The target is a GatB/YqeY domain-containing protein from the Terrabacteria group: MEKAEQEIKILNEFLPQQLSAEELRVLVQEAVQESGASSMAEIGKVMGALMPKIRGRADGKQANQIVRELLGAE

The starting binder is a nanobody: QVQLVESGGGLVQPGGSLRLSCAASGITSDDYDMGWYRQAPGKQRELVARSFSDGGTYYADSVKGRFTISRDNDKSTVYLQMNSLKPEDTAVYYCNIADFSGDDNGVKISWGQGTQVTVSS

Predicted structure:
Amino acid sequence: MEKAEQEIKILNEFLPQQLSAEELRVLVQEAVQESGASSMAEIGKVMGALMPKIRGRADGKQANQIVRELLGAE
Amino acid sequence: QVQLVESGGGLVQPGGSLRLSCAASGITSDDYDMGWYRQAPGKQRELVARSFSDGGTYYADSVKGRFTISRDNDKSTVYLQMNSLKPEDTAVYYCNIADFSGDDNGVKISWGQGTQVTVSS
Repeated sequence: MEKAEQEIKILNEFLPQQLSAEELRVLVQEAVQESGASSMAEIGKVMGALMPKIRGRADGKQANQIVRELLGAE
Repeated sequence: QVQLVESGGGLVQPGGSLRLSCAASGITSDDYDMGWYRQAPGKQRELVARSFSDGGTYYADSVKGRFTISRDNDKSTVYLQMNSLKPEDTAVYYCNIADFSGDDNGVKISWGQGTQVTVSS
């Protein structure tokens, strides 16, 4: 019993939890601020700052979509 | 790493058409954005059009309705169809890729060497 519980804990620590859409949006906002990007021309800078924050926890296509929404908004 | 080869530039009269191609090598999935930037002498490089991994597109206001971006994922190639060309479109056109598909810690960004487009009456 104790060994199986420790193995489950270790597996959970190895497998990252998936981000909710709201959590992902927060990280995208942080990446935009960190990169200093202000337009769609700079989307690559945002993605470069963002991907390390979300690796394994979110879909890169979904993240890219949210970045486009933020850079396209005034 | 990722290498880009542009082609299709040239000299054309106002109102004419050109089709640019950008072929990427070293790509392993469809998780990338590719697009075209341009830079005229004495001006800053500007985004012209971009094709996103989900099939979405972006166009600068100055080219909407005249330029069409498309991509062929089987060939990892992006095309820019440029119609109704104006002297103001004269610039070096650069292909750009942001590849976020990798096992790497981030995004691989590459630029092409550029292809000259000249629109002259």

The site comprises the target's helical residues I43, G44, M47, G48, M51, P52, G60, K61, N64, Q65 and R68, with M40, A41 and R55 in loops. Numbering runs sequentially along each chain, not by an antibody scheme. All structures and binding changes here are computed, and none is an experimental observation. Each variant edits the baseline, the best binder so far, and is compared with it.

True or false: D33W+N105Y changes predicted binding very little. D33 in CDR1 hydrogen-bonds to target N64, and N105 in CDR3 rests against target R55.

Prediction: False; binding deteriorates sharply. The variant has no reliable pose, so its contacts are unknown. Two large rings replacing small polar groups may crowd the interface, but either edit could be responsible.

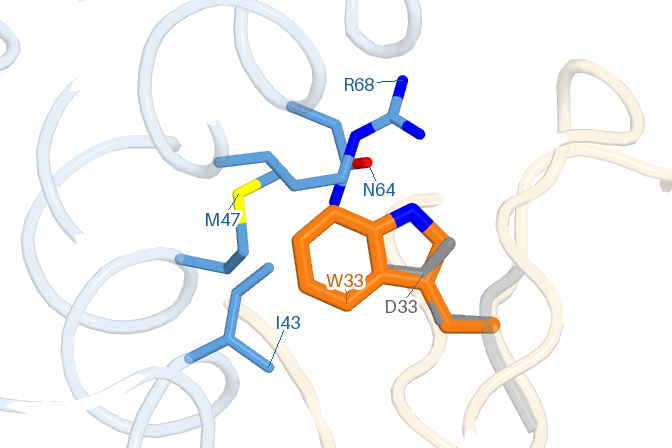
D33W, laid onto the earlier design's pose near target I43, M47, N64 and R68, with the old side chain gray, the new one orange and target residues blue. Each close-up shows one of several predicted models, with close polar atoms joined by dashes; the text follows the consensus of the predictions, so the two can differ.

Does S53F make the binder stick better in the model? S53 in CDR2 lies against target K61.

Prediction: Yes, it improves binding, and S53F enters the baseline. F53 reaches across target K61, N64 and Q65, although the binder's F52 loses target I43 and its F100 loses target M51. The likely gain is a broad, flat ring covering the carbon stems of these polar side chains, which serine is too small to do.

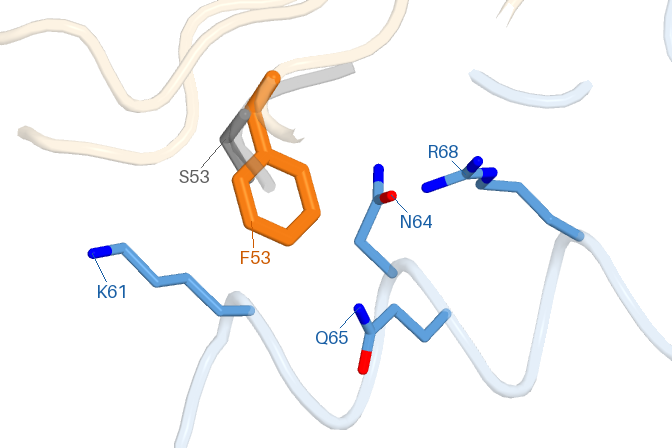
S53F with target K61, N64, Q65 and R68.

Can F100W+N105Q be regarded as beneficial for predicted engagement of the target? In CDR3, F100 contacts target M47, G60, K61 and N64, while N105 meets target R55.

Prediction: Yes, it is beneficial, and both edits are carried forward. W100 contacts target M47, M51, G60 and N64, while Q105 only grazes R55. The binder's D30 gains a salt bridge to target K61 as its D31 stops packing there. The larger ring plausibly fits the methionine surface better, though neither edit is tested alone.

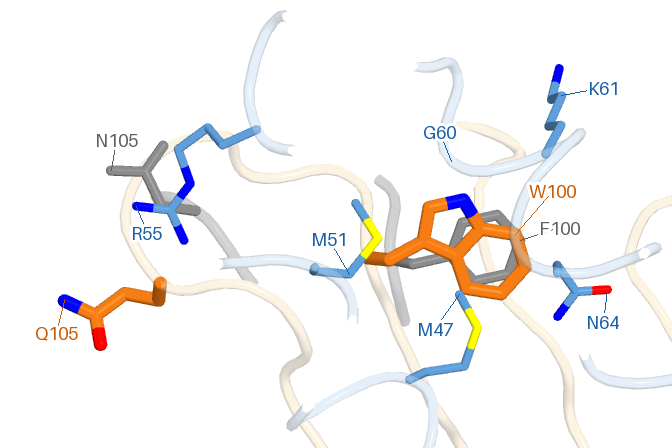
F100W+N105Q with target M47, M51, R55, G60, K61 and N64.

The budget covers only variants predicted to improve binding. Does D33E+Y58I qualify? D33 hydrogen-bonds to target N64, and Y58 in CDR2 leans on target M40.

Prediction: It doesn't; binding goes down steeply. E33 keeps the hydrogen bond and adds contact with target I43. I58 still meets M40, but the binder's framework L47 no longer does. A longer acid beside nonpolar I43 or poorer cover of M40 could be costly, yet these modest shifts hardly explain so large a drop.

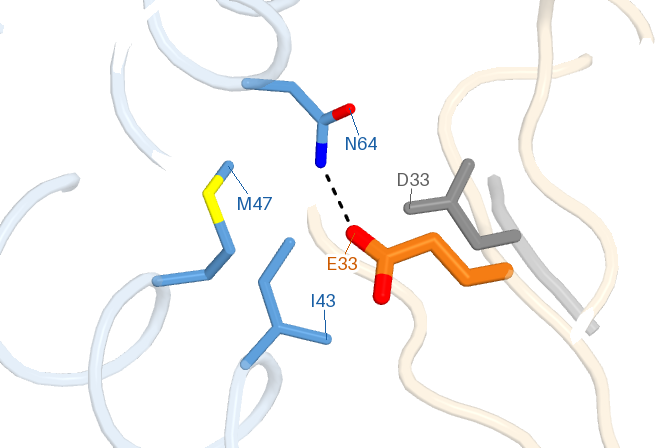
D33E with target I43, M47 and N64.

True or false: D33Y+D103Q leaves predicted binding much as it is. D33 bonds to target N64, and D103 in CDR3 has a backbone hydrogen bond with target R55.

Prediction: False; binding deteriorates greatly, and no dependable pose emerges. Tryptophan, glutamate and tyrosine at binder position 33 all appear in much poorer variants, suggesting little room beyond aspartate. Each comes with a second edit, however, so this remains an inference.

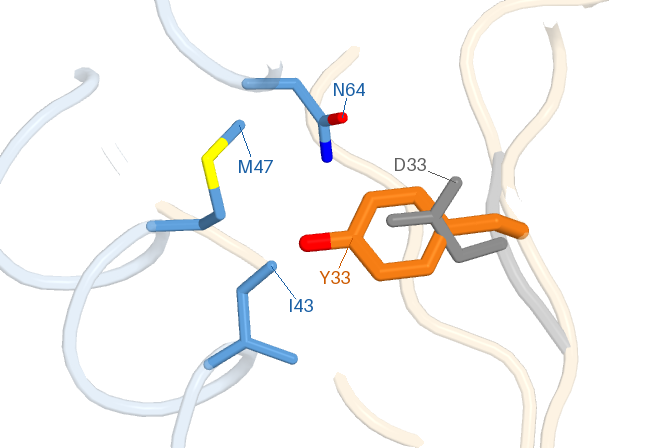
D33Y, laid onto the earlier design's pose near target I43, M47 and N64.

Is A98I+Q105G expected to make the binder hold on better? In CDR3, A98 has no consistent contact with the target, and Q105 only brushes target R55.

Prediction: Yes, it improves binding, and both edits join the baseline. I98 settles against target I43, G44 and M47, while G105 skims M51, P52 and R55. Isoleucine probably fills a nonpolar gap that alanine leaves open, and glycine may ease the loop's turn. Their separate contributions are unknown.

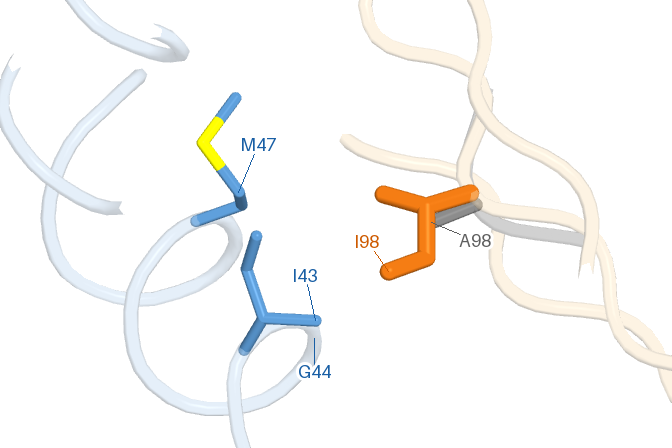
A98I with target I43, G44 and M47.

Does F53E count as beneficial for modelled engagement? The binder's F53 covers target K61, N64 and Q65.

Prediction: No, it is detrimental, and F53 stays. E53 forms a salt bridge with K61 but no longer packs against N64 or Q65. Target K61 also loses its salt bridge to the binder's D30 and a contact it has with W100 in this baseline. The new charge pair seems merely to replace an existing one, at the cost of the ring's coverage.

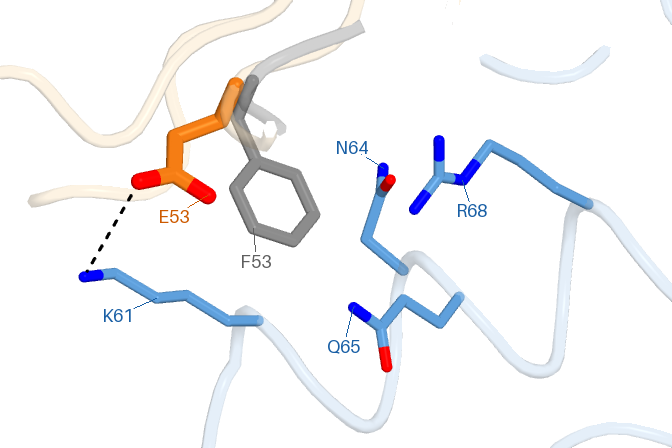
F53E with target K61, N64, Q65 and R68.

If only predicted improvements are funded, does F53W+I109L qualify? F53 spans target K61, N64 and Q65, and I109 in CDR3 sits against target G44.

Prediction: It doesn't; binding goes down. W53 keeps K61 and N64 and adds a hydrogen bond to N64, but loses Q65. L109 still meets G44. Tryptophan may fit this patch less neatly than phenylalanine, although leucine's different branching could also matter.

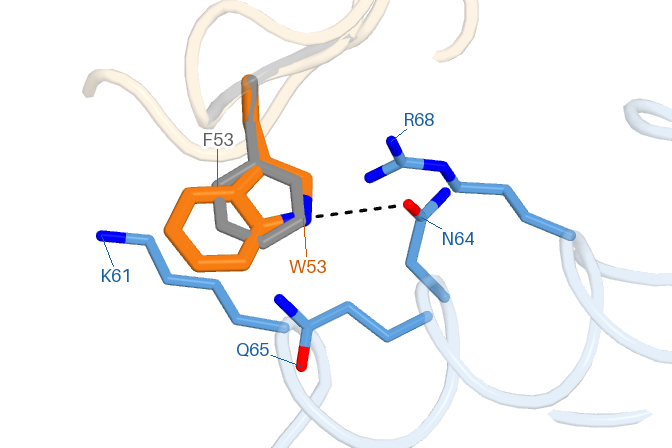
F53W with target K61, N64, Q65 and R68.

True or false: D31G+F52Y makes little difference to computed binding. D31 in CDR1 forms a salt bridge with target K61, and F52 in CDR2 contacts target M40 and R68.

Prediction: False; binding deteriorates markedly. G31 has no lasting contact, while Y52 keeps both partners. Farther away, the binder's Y37 stops packing against target A41, and its I98 loses target I43 and M47. A more flexible CDR1, the added hydroxyl, or both may shift how the binder sits.

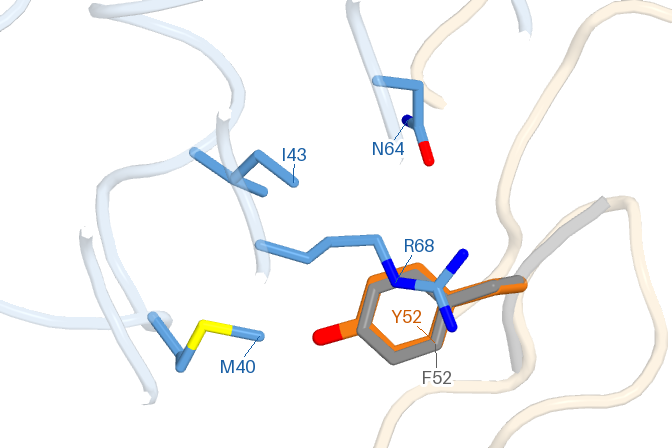
F52Y with target M40, I43, N64 and R68.

Would D31N+G56E give a better predicted grip on the target? D31 pairs with target K61, and G56 in CDR2 lies at the fringe of target R68.

Prediction: No, binding stays roughly where it is, and neither edit is kept. N31 gives up the salt bridge and only brushes K61. E56 remains marginal to R68, so placing opposite charges near each other does not ensure that they pair.

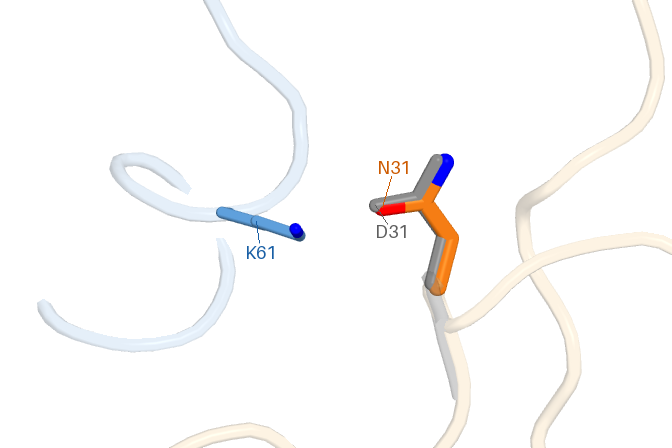
D31N with target K61.

Can D31N alone be considered beneficial in the model? It puts a neutral amide of similar size in place of the acid that pairs with target K61.

Prediction: No, it is inconsequential for binding. N31 again makes only glancing contact with K61. This salt bridge appears dispensable, perhaps because it is exposed to water and the binder's D30 also pairs with that lysine.

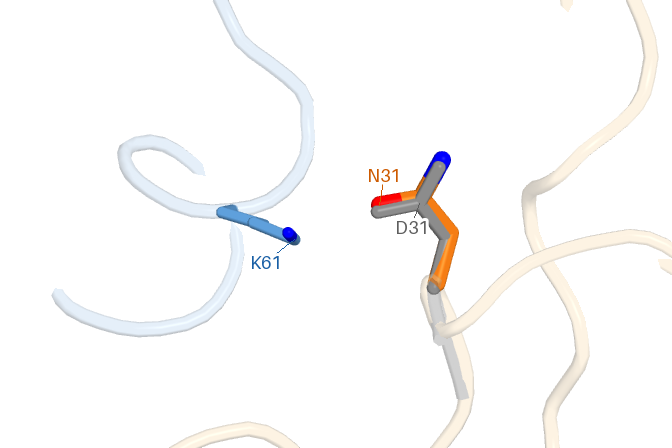
D31N on its own, with target K61.

With budget only for predicted gains, does D31N+D104R make the cut? D31 pairs with target K61, and D104 in CDR3 has a backbone hydrogen bond with target R55.

Prediction: It doesn't; binding is flat. N31 grazes K61, and R104 makes no persistent contact. Reversing the charge near a target arginine might seem costly, but the long new side chain can probably turn toward water.

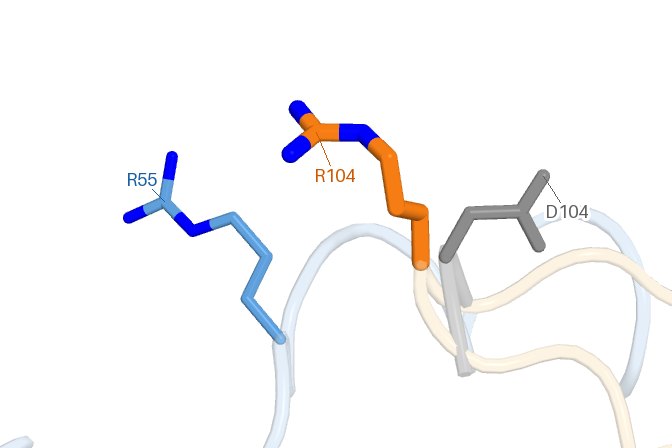
D104R with target R55.

True or false: G56E+D104R changes predicted binding very little. G56 skims target R68, and D104 has its backbone hydrogen bond with target R55.

Prediction: True, and the baseline stands. E56 makes only faint contact with R68, as R104 does with target P52 and R55. Both positions seem to lie at the rim of the interface, where charge counts for little.

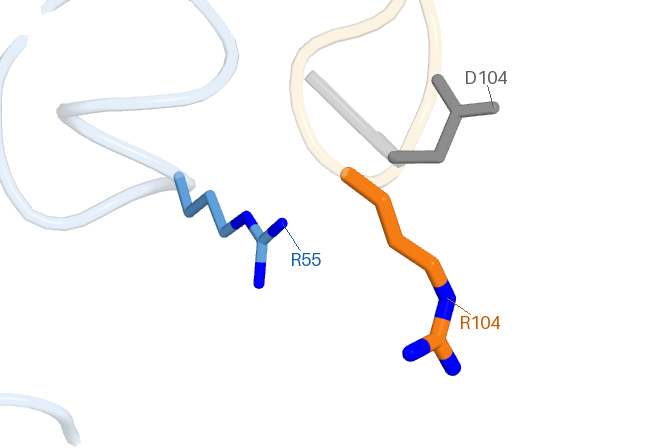
D104R with target R55.

Does G56E by itself help the modelled binder stick? The original glycine has only a slight contact with target R68.

Prediction: No, binding remains about the same. E56 still just brushes R68 and forms no salt bridge. With D31N also neutral alone, the flat results for these pairs are unlikely to hide a gain cancelled by a loss.

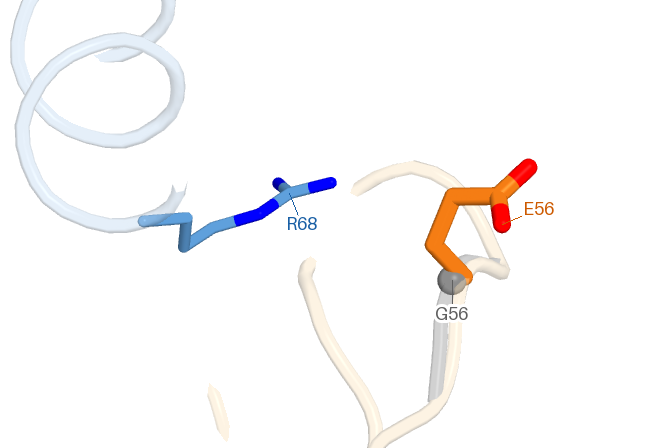
G56E with target R68.

Is D103Q+V107W beneficial for predicted engagement? In CDR3, D103 has a backbone hydrogen bond with target R55, and V107 nestles against target M47, G48 and M51.

Prediction: No, it is strongly detrimental. Q103 loses steady contact. W107 hydrogen-bonds to the backbone of target M47 and contacts M47, L50, M51, I54 and G60, leaving G48. The binder's D31 gains packing against target K61, and its D104 a salt bridge to target R55. However, binder D30 loses its salt bridge to K61, F53 loses N64, and I98 loses I43.

The bulky ring may win its contacts by displacing the rest of the binder. D103Q is also suspect, since both variants containing it fare much worse.

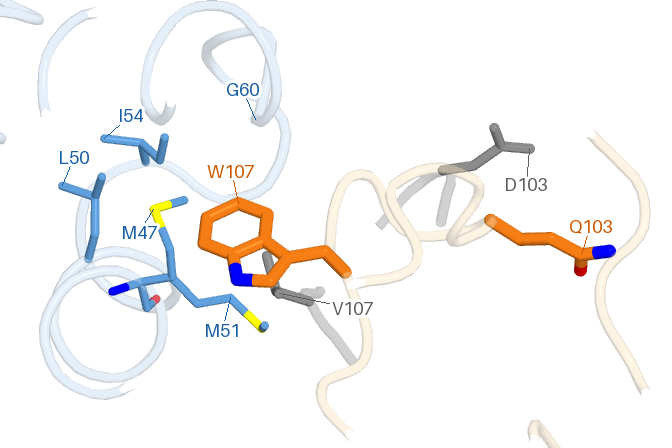
D103Q+V107W with target M47, L50, M51, I54 and G60, the old binder laid onto the new pose.

Does G105W+V107F earn a place in a budget reserved for predicted improvements? G105 lightly touches target M51, P52 and R55, and V107 fits against target M47, G48 and M51.

Prediction: It doesn't; binding falls a long way, with no trustworthy pose. Target G48 has no side chain and lets the binder come close, which may suit valine better than a ring. Tryptophan could also obstruct the loop at 105, and the two effects cannot be separated.

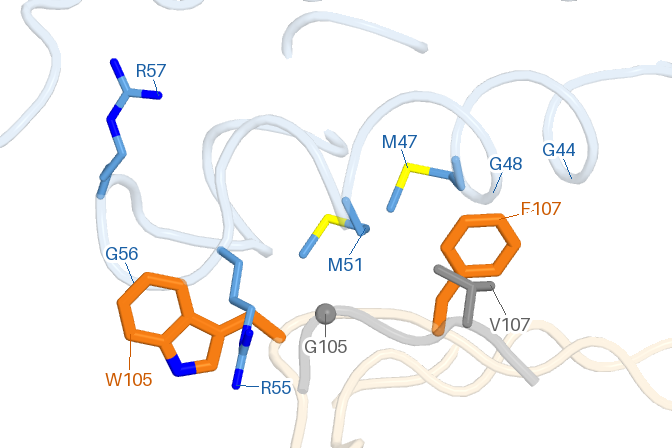
G105W+V107F, laid onto the earlier design's pose near target G44, M47, G48, M51, R55, G56 and R57.

True or false: F52Y alone has little effect on predicted binding. The binder's F52 lies against target M40 and R68.

Prediction: False; binding deteriorates. Y52 keeps R68 but loses M40. The only chemical difference is a hydroxyl, which probably fits poorly in this partly nonpolar spot. The decline is smaller than with D31G+F52Y, suggesting that glycine at 31 adds a cost that asparagine does not.

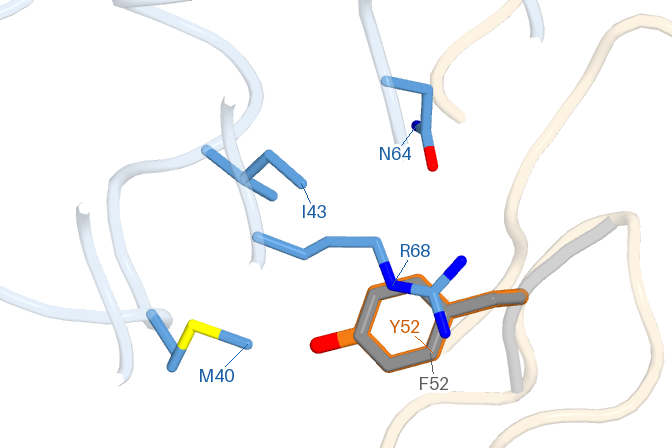
F52Y on its own, with target M40, I43, N64 and R68.

Is F52I+G105M predicted to make the binder stick better? F52 contacts target M40 and R68, while G105 skirts target M51, P52 and R55.

Prediction: No, it makes binding much worse, and the model finds no convincing pose. Isoleucine stays nonpolar but lacks a flat face to lay against arginine, and methionine adds bulk to the CDR3 loop. Either could account for the decline.

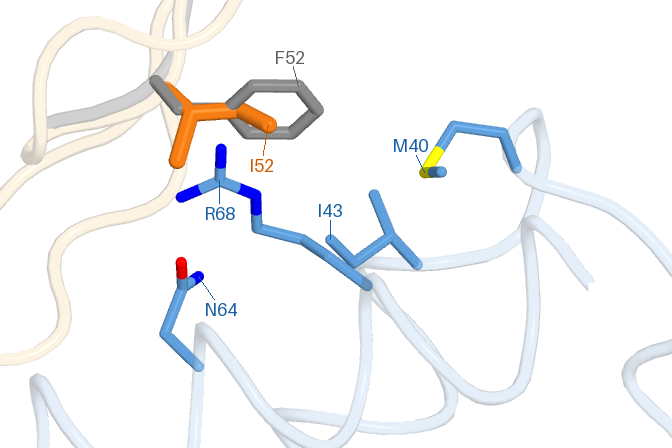
F52I, laid onto the earlier design's pose near target M40, I43, N64 and R68.

The best design overall carries S53F+A98I+F100W+N105G relative to the start. It is predicted to bind far better than the starting nanobody, with moderate confidence in the modelled interface.

Its sequence is: QVQLVESGGGLVQPGGSLRLSCAASGITSDDYDMGWYRQAPGKQRELVARSFFDGGTYYADSVKGRFTISRDNDKSTVYLQMNSLKPEDTAVYYCNIIDWSGDDGGVKISWGQGTQVTVSS

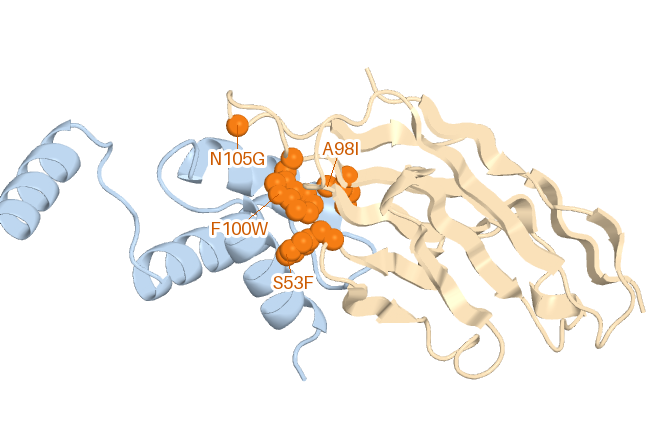
The whole final complex, with the target pale blue, the binder pale orange and side chains that differ from the start as orange spheres.

The predictions favor well-fitted nonpolar side chains over this target's helices. In CDR3, that means I98 against target I43, G44 and M47, W100 across target M47, M51, G60, K61 and N64, and compact V107 over target G48. In CDR2, they favor phenylalanine at 53 across target K61, N64 and Q65, and at 52 against target M40 and R68. Only these last two preferences rest on single edits.

Around this core, the favored design keeps the short acid D33 bonded to target N64, D54 bonded to target Q65 and R68, D103 beside target R55, and glycine at 105. Its Y37, L47 and Y58 cover the target's M40 and A41 loop, with R50 against target I43 and I109 against target G44. Changing charge at binder positions 31, 56 and 104 brings no predicted gain.

The predictions argue against adding a hydroxyl at 52 or trading the ring at 53 for a salt bridge. Less certainly, because the edits come in pairs, they disfavor glycine at 31, glutamine at 103, anything larger than aspartate at 33, and bulky side chains at 105 or 107. They favor added bulk only where it fills open space and leaves the rest of the binder seated.